# Swaps in an antibody Fv designed against protein adenylyltransferase

The target is protein adenylyltransferase: MSKEEIFEKIARLLKNRGVRKVAVFGSYVRGEEKPESDIDIIVEFSERKSLLELVKIERELSEVLGIKVDLLTEKSISPYLIDTIKREMKVIYG

Starting Fv, numbered sequentially along each chain: VH: QVQLVQSGAEVKKPGASVKVSCKASGYTFDDALYNWMRQAPGQGLEWMGWIFYYDGKTTYADKFQGRVTFTLDTSISTAYMELSRLRSDDTAVYYCARPDDDGVPAFAYWGQGTLVTVSS VL: DVVMTQSPLSLPVTLGQPASISCRSSQSLVYKYGVSFLHWYLQKPGQSPQLLIYLASFRYSGVPDRFSGSGSGTDFTLKISRVEAEDVGVYYCMQGLERPYTFGQGTKLEIK

In silico complex, binder last:
Amino acid sequence: MSKEEIFEKIARLLKNRGVRKVAVFGSYVRGEEKPESDIDIIVEFSERKSLLELVKIERELSEVLGIKVDLLTEKSISPYLIDTIKREMKVIYG
Amino acid sequence: QVQLVQSGAEVKKPGASVKVSCKASGYTFDDALYNWMRQAPGQGLEWMGWIFYYDGKTTYADKFQGRVTFTLDTSISTAYMELSRLRSDDTAVYYCARPDDDGVPAFAYWGQGTLVTVSS
Amino acid sequence: DVVMTQSPLSLPVTLGQPASISCRSSQSLVYKYGVSFLHWYLQKPGQSPQLLIYLASFRYSGVPDRFSGSGSGTDFTLKISRVEAEDVGVYYCMQGLERPYTFGQGTKLEIK
């Protein structure tokens, strides 16, 4: 499955969960991913999601992609890292 | 609310195939993992695998790999499970099921079940 | 495969009395944030299973509050505070963490 297909599936699944914006960052954006690498996703939801909803969504993405997914919201990211992430991220929806 | 309605009971001979349908209706037929389970008479539940409605990607439990095929007909909101080279120990009720959209990661919606009897 | 073991397998209960069902997994079901991917279903006579509890302790919509789930990791419990006639059936735990997803053997609850 190509990176484009992976990103398209991510955007599709998350769009159906009420997202405003979806971006990928980390090794998958930098082209440094290894077979065991997680795919790092930052999302902004239109409405607040519970921790359980986030766990379900993250698990479903991992299942469908066959890749470990790390699903984050902006509020869950360290203030020391957010600027770096925003500079490298690739917006795939929104 | 989502409803899953399955096809009717079937009687088959050993060596035949069976195809069970699972039609989704009610609130939107969406990007869900449609799971298949079976339950032999008087026994517990056994997961067979899933199909992803969006792109038709499948995962089969190893026990069924090579004998089971999941397919979709999105024009009629229907998932299918086909089991080939039937044996008497394939006699079971077959269920389709899927999760809810609202952060519930377990099978919230189940079809009514389809009895498949394999006998000579 | 993750083995799910329920006890007891048969559970006769007097109406109005509490009931407790144990489920044990052969490996940890803990995911991120301490969340265990353990779910409980009830299959009433002649019906398909219905979801009761997900992620060990959360009641699904419409499930009476006399049902509660607890536990984490490998040991889980479903409790019914006061058994009613409509609670008769077979209870299954299921792990949804590792493929293949697996069920316990079932616990048949009967009114004695």

All structures and outcomes here are computed predictions, plausible but unverified by measurement.

## Candidate 1: VL Phe37Asp

Introduced into the template (the best design so far, here the starting Fv), VL Phe37Asp produces a predicted loss in binding. This CDR-L1 phenylalanine rests against target Val55 and Arg59, and with aspartate there the complex cannot be placed reliably. Losing the ring probably costs more than a charge near the arginine could repay. The template stays.

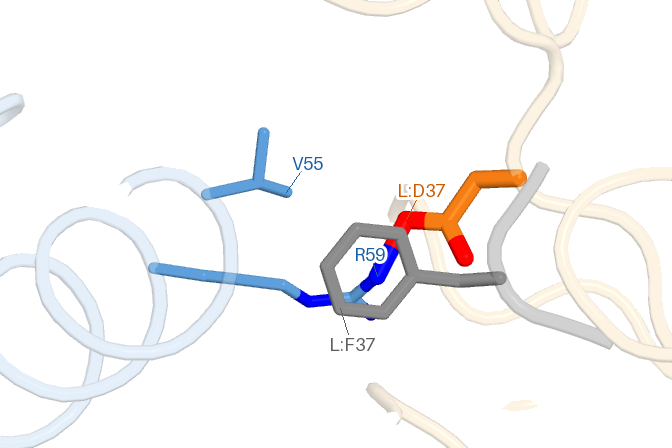
VL Phe37Asp beside target Val55 and Arg59, with the old side chain gray, the new one orange and target residues blue. In every panel, a dashed line is a polar contact in that particular model; a bond that most other predictions lack is treated as absent in the text.

## Candidate 2: VH Phe52Met and VH Gly103Ile

By the model's reckoning, the VH Phe52Met plus Gly103Ile variant is a weaker binder than the template. VH Phe52 in CDR-H2 covers target Leu13 and Val64, while VH Gly103 in CDR-H3 grazes target Leu52, Glu53 and Lys56. No trustworthy pose emerges, so lost aromatic packing and a crowded loop are both only possibilities. Neither swap is kept.

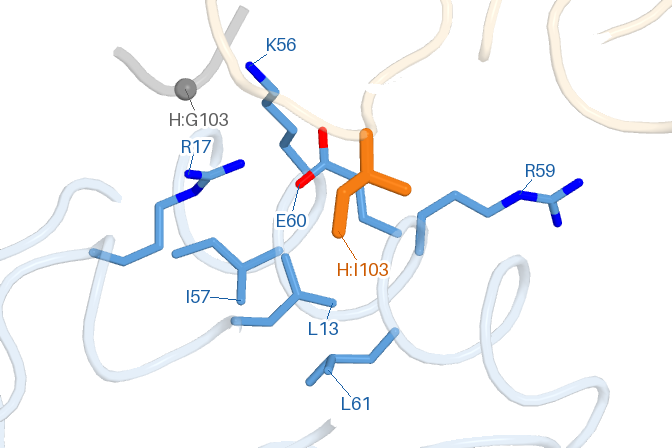
VH Gly103Ile, laid onto the template's pose, near target Lys56, Ile57, Arg59 and Glu60.

## Candidate 3: VL Phe37Tyr and VL Phe58Asn

The binder with VL Phe37Tyr and Phe58Asn is a weaker predicted hit than the template, and is dropped. VL Phe37 lies against target Val55 and Arg59, and VL Phe58 in CDR-L2 against target Leu52. Asparagine is a poor partner for leucine, which may explain the loss, but the new contacts are uncertain.

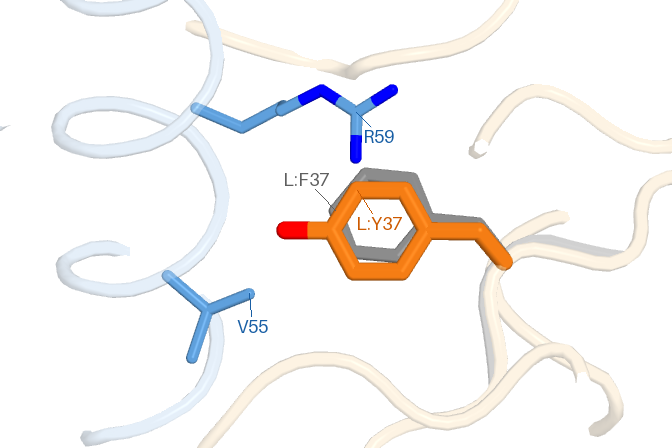
VL Phe37Tyr with target Val55 and Arg59.

## Candidate 4: VH Gly103His and VL Tyr54Trp

Put into the template, VH Gly103His and VL Tyr54Trp produce a computed loss in binding. VH Gly103 and the framework residue VL Tyr54 both only skim the target around Leu52. The variant has no dependable pose, though both swaps add bulk where room may be short. The template is unchanged.

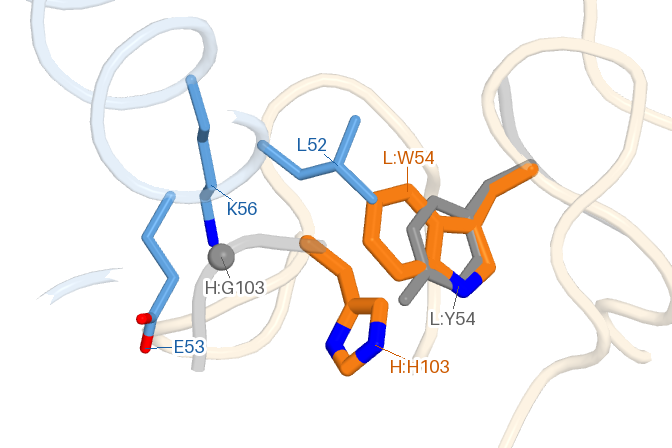
VH Gly103His and VL Tyr54Trp, laid onto the template's pose, with target Leu52, Glu53 and Lys56.

## Candidate 5: VL Tyr31Leu and VL Gly96Ser

The model rates the VL Tyr31Leu plus Gly96Ser variant a weaker binder than the template. VL Tyr31 in CDR-L1 leans on target Val55 and hydrogen-bonds to target Glu58, while VL Gly96 in CDR-L3 hardly reaches target Arg59. Leucine cannot make that hydrogen bond, a plausible cost, although the new geometry is unresolved. The pair is discarded.

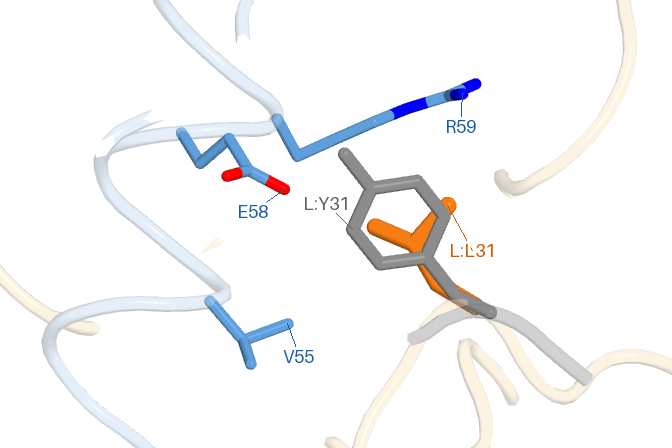
VL Tyr31Leu with target Val55, Glu58 and Arg59.

## Candidate 6: VH Pro99Arg and VL Phe37Tyr

With VH Pro99Arg and VL Phe37Tyr, the binder is a stronger predicted hit than the template. The CDR-H3 proline only brushes target Lys56 and Glu60, whereas arginine forms a salt bridge with target Glu63, which loses its bridge to VL Arg99. VL Tyr37 still sits against target Arg59, though no longer against Val55.

A long, positive side chain among these glutamates seems the likelier source of the gain, but neither swap is tested alone. Both enter the template.

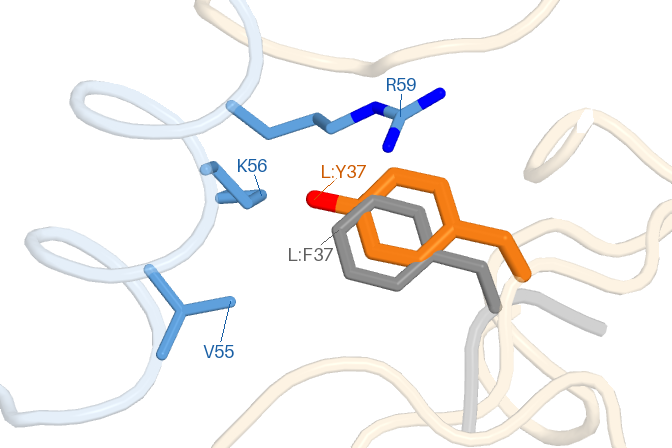
VL Phe37Tyr with target Val55, Lys56 and Arg59.

## Candidate 7: VL Leu97Arg and VL Glu98Ala

Adding VL Leu97Arg and Glu98Ala to the template produces a large predicted loss in binding. In CDR-L3, Leu97 makes a backbone hydrogen bond to target Arg59, and Glu98 lies just within reach of it. The variant cannot be positioned with confidence. Adding a positive charge and removing a negative one beside an arginine could well be repulsive. Neither swap stays.

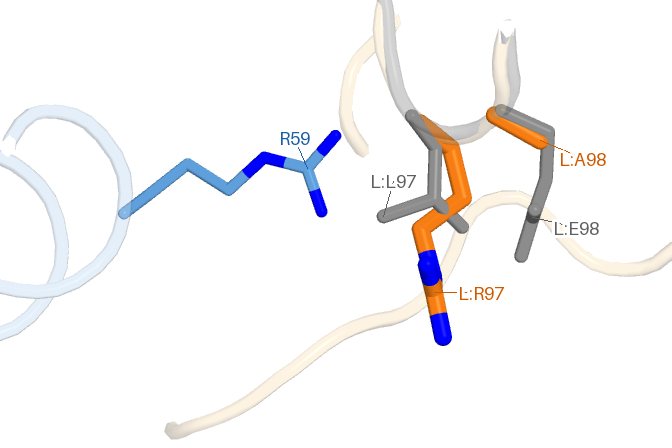
VL Leu97Arg and Glu98Ala, laid onto the template's pose, with target Arg59.

## Candidate 8: VH Asp31Asn and VL Leu55Asp

As modelled, the VH Asp31Asn plus VL Leu55Asp variant is a far weaker binder than the template, and is set aside. VH Asp31 in CDR-H1 has three target partners: a salt bridge to Arg12, packing with Leu13 and a hydrogen bond to Asn16. VL Leu55 in CDR-L2 lies along target Lys56. Asparagine gives up the bridging charge and aspartate gives up nonpolar surface, but without a reliable pose either could be responsible.

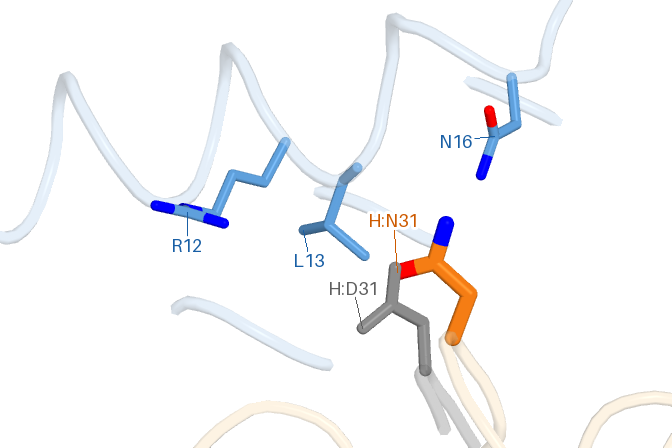
VH Asp31Asn with target Arg12, Leu13 and Asn16.

## Candidate 9: VH Asp31Phe

The binder with VH Asp31Phe is a far stronger predicted hit than the template. The aspartate's salt bridge and hydrogen bond give way to a ring nestled against target Lys9, Arg12, Leu13 and Val64. Elsewhere, VH Asp55 gains packing with target Lys9, and VL Lys32 loses its salt bridge to target Asp70.

Leucine, valine and the aliphatic stems of lysine and arginine apparently form a greasy patch, and covering it seems worth more than the polar bonds given up. This swap is carried forward.

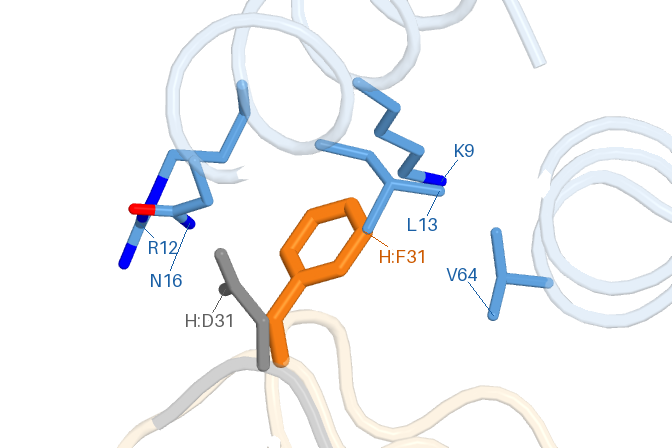
VH Asp31Phe with target Lys9, Arg12, Leu13, Asn16 and Val64.

## Candidate 10: VH Phe31Tyr and VL Arg99Ser

In the template, VH Phe31Tyr and VL Arg99Ser produce a large computed loss in binding. Tyrosine touches target Arg12, Leu13 and Asn16, but leaves Lys9 and Val64. Target Arg12 gains a hydrogen bond from VH Tyr54 and loses a salt bridge to VH Asp30, while VH Asp55 stops packing against target Lys9.

The hydroxyl may push the ring off the nonpolar patch. Neither residue at VL 99 holds a steady target contact here, yet that swap could still contribute. Both are dropped.

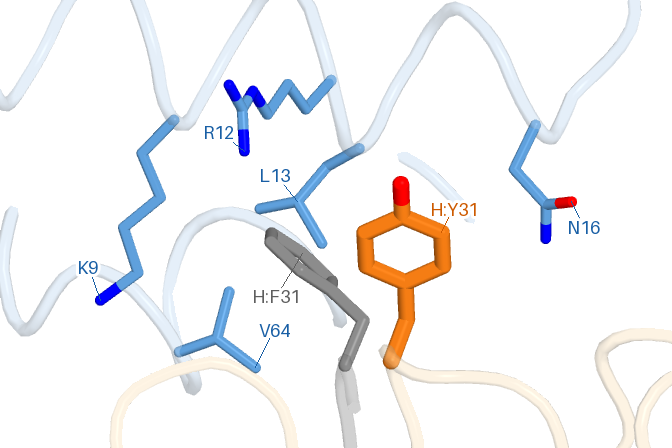
VH Phe31Tyr with target Lys9, Arg12, Leu13, Asn16 and Val64.

## Candidate 11: VH Tyr54Phe and VL Val35Ile

By the model's estimate, the VH Tyr54Phe plus VL Val35Ile variant binds more weakly than the template. The CDR-H2 ring stays against target Lys9 and Arg12 but loses its hydrogen bond and packing with target Glu8. In CDR-L1, isoleucine meets target Leu52 and Val55 just as valine does. That makes the missing hydroxyl the likelier cause. The template stands.

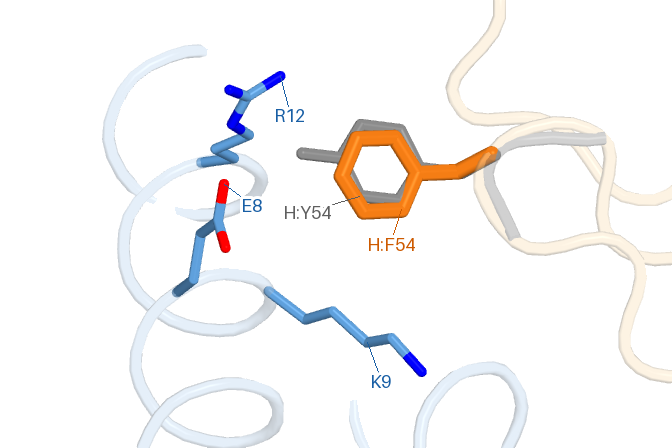
VH Tyr54Phe with target Glu8, Lys9 and Arg12.

## Candidate 12: VH Asp101Phe and VL Gly96Ser

Carrying VH Asp101Phe and VL Gly96Ser, the binder is a stronger predicted hit than the template. The CDR-H3 aspartate only grazes target Arg17, whereas phenylalanine settles among target Leu13, Glu60, Leu61 and Val64. VL 96 makes a backbone hydrogen bond to target Arg59 before and after.

Nearby, VH Phe52 picks up target Leu13, VH Lys57 meets target Val64, and VH Arg99 bridges to target Glu60. In exchange, VH Phe31 releases target Lys9 and Val64, and VH Asp55 loses its packing with that lysine. Fuller coverage of the hydrophobic patch probably drives the gain, though serine's share is unknown. Both swaps join the template.

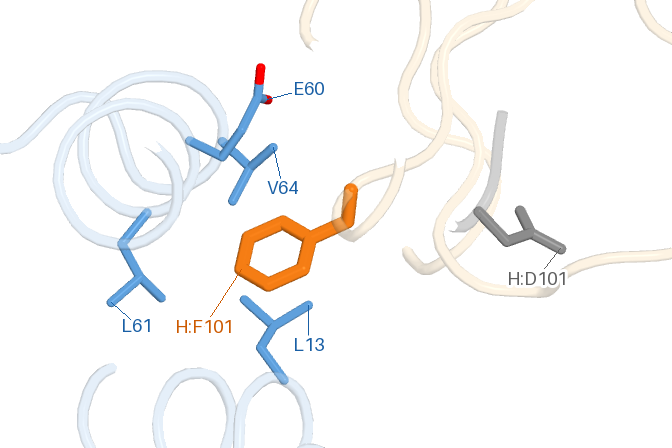
VH Asp101Phe, with the old binder laid onto the new pose, among target Leu13, Glu60, Leu61 and Val64.

## Candidate 13: VH Asp102Ser

Introduced into the template, VH Asp102Ser produces a predicted loss in binding. This CDR-H3 aspartate scarcely reaches target Arg17 and serine has no lasting contact, so direct contacts explain little. However, two salt bridges disappear: VH Arg99 to target Glu60, and VL Arg99 to target Glu63, which the template has regained. The aspartate may help organize the loops, and it stays.

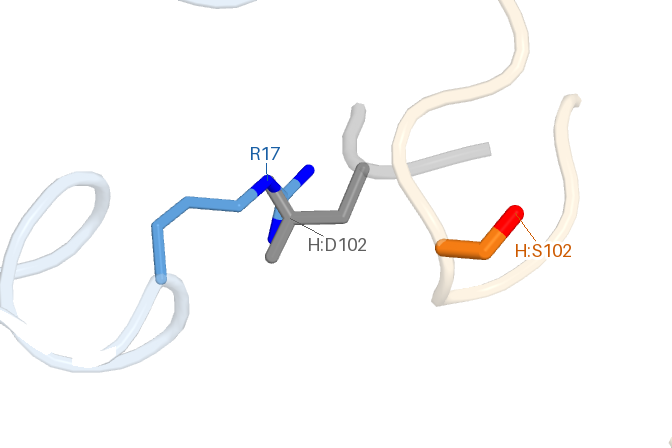
VH Asp102Ser with target Arg17.

## Candidate 14: VL Tyr33Trp and VL Tyr37Asp

The model makes the VL Tyr33Trp plus Tyr37Asp variant a far weaker binder than the template. Tryptophan keeps the CDR-L1 contacts with target Leu51 and Val55, while aspartate trades packing against target Arg59 for a salt bridge.

VH Asp102 and Gly103 gain backbone hydrogen bonds to target Glu60 and Lys56 respectively, but VH Asp102 now sits close to that glutamate's like charge. VH Arg99 loses its bridge to target Glu60, and VL Leu55 leaves target Lys56. As in candidate 1, removing the ring at VL 37 looks costly, though tryptophan may share the blame. Neither is kept.

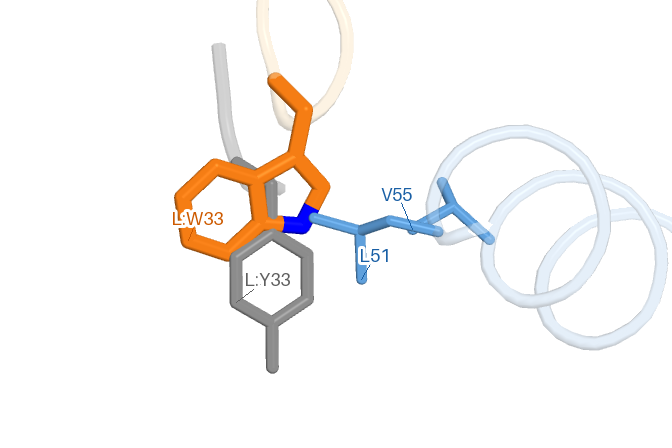
VL Tyr33Trp with target Leu51 and Val55.

## Candidate 15: VL Tyr31Glu

The binder with VL Tyr31Glu is a far weaker predicted hit than the template. Tyrosine covers target Val55 and Arg59 and hydrogen-bonds to target Glu58, whereas glutamate offers only a salt bridge to the arginine. VL Leu55 also loses target Lys56, and VL Arg99 its bridge to target Glu63. An ion pair again seems a poor substitute for a packed ring, so tyrosine remains.

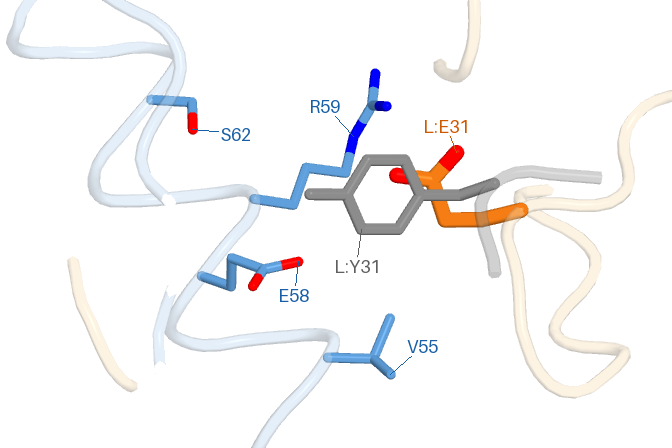
VL Tyr31Glu with target Val55, Glu58, Arg59 and Ser62.

## The final design and what the target wants

The best design is candidate 12, predicted to bind far better than the start. It carries VH Asp31Phe, Pro99Arg and Asp101Phe, with VL Phe37Tyr and Gly96Ser.

Final sequence: VH: QVQLVQSGAEVKKPGASVKVSCKASGYTFDFALYNWMRQAPGQGLEWMGWIFYYDGKTTYADKFQGRVTFTLDTSISTAYMELSRLRSDDTAVYYCARRDFDGVPAFAYWGQGTLVTVSS VL: DVVMTQSPLSLPVTLGQPASISCRSSQSLVYKYGVSYLHWYLQKPGQSPQLLIYLASFRYSGVPDRFSGSGSGTDFTLKISRVEAEDVGVYYCMQSLERPYTFGQGTKLEIK

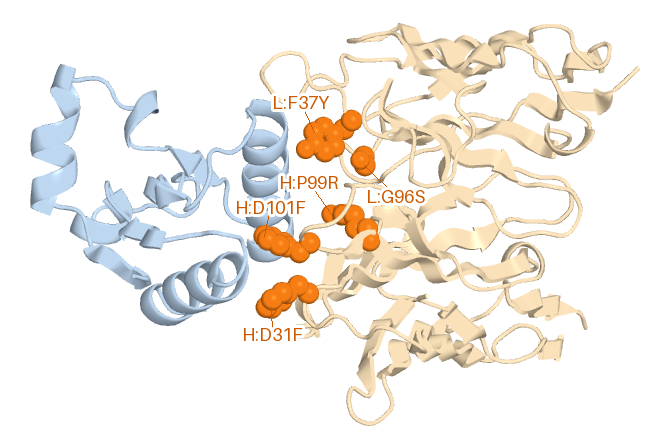
The whole final complex, target pale blue and binder pale orange, with side chains that differ from the start as orange spheres.

The predictions favor phenylalanines at VH 31, 52 and 101 over the hydrophobic patch around target Leu13, Leu61 and Val64, with the cleanest evidence at VH 31. They favor arginine at VH 99 for target Glu60 and Glu63, with VH Asp102 retained nearby. Tyrosine suits VH 54 and VL 31, where it both packs and hydrogen-bonds to a target glutamate. Target Arg59 is best met by an aromatic ring at VL 37 and backbone hydrogen bonds from CDR-L3.

They disfavor replacing the rings at VL 31 or 37 with acids, even when a salt bridge results. Less certainly, since these swaps come in pairs, they argue against bulk at VH 103, tyrosine at VH 31, extra positive charge beside target Arg59, and polar residues at VL 55 and 58.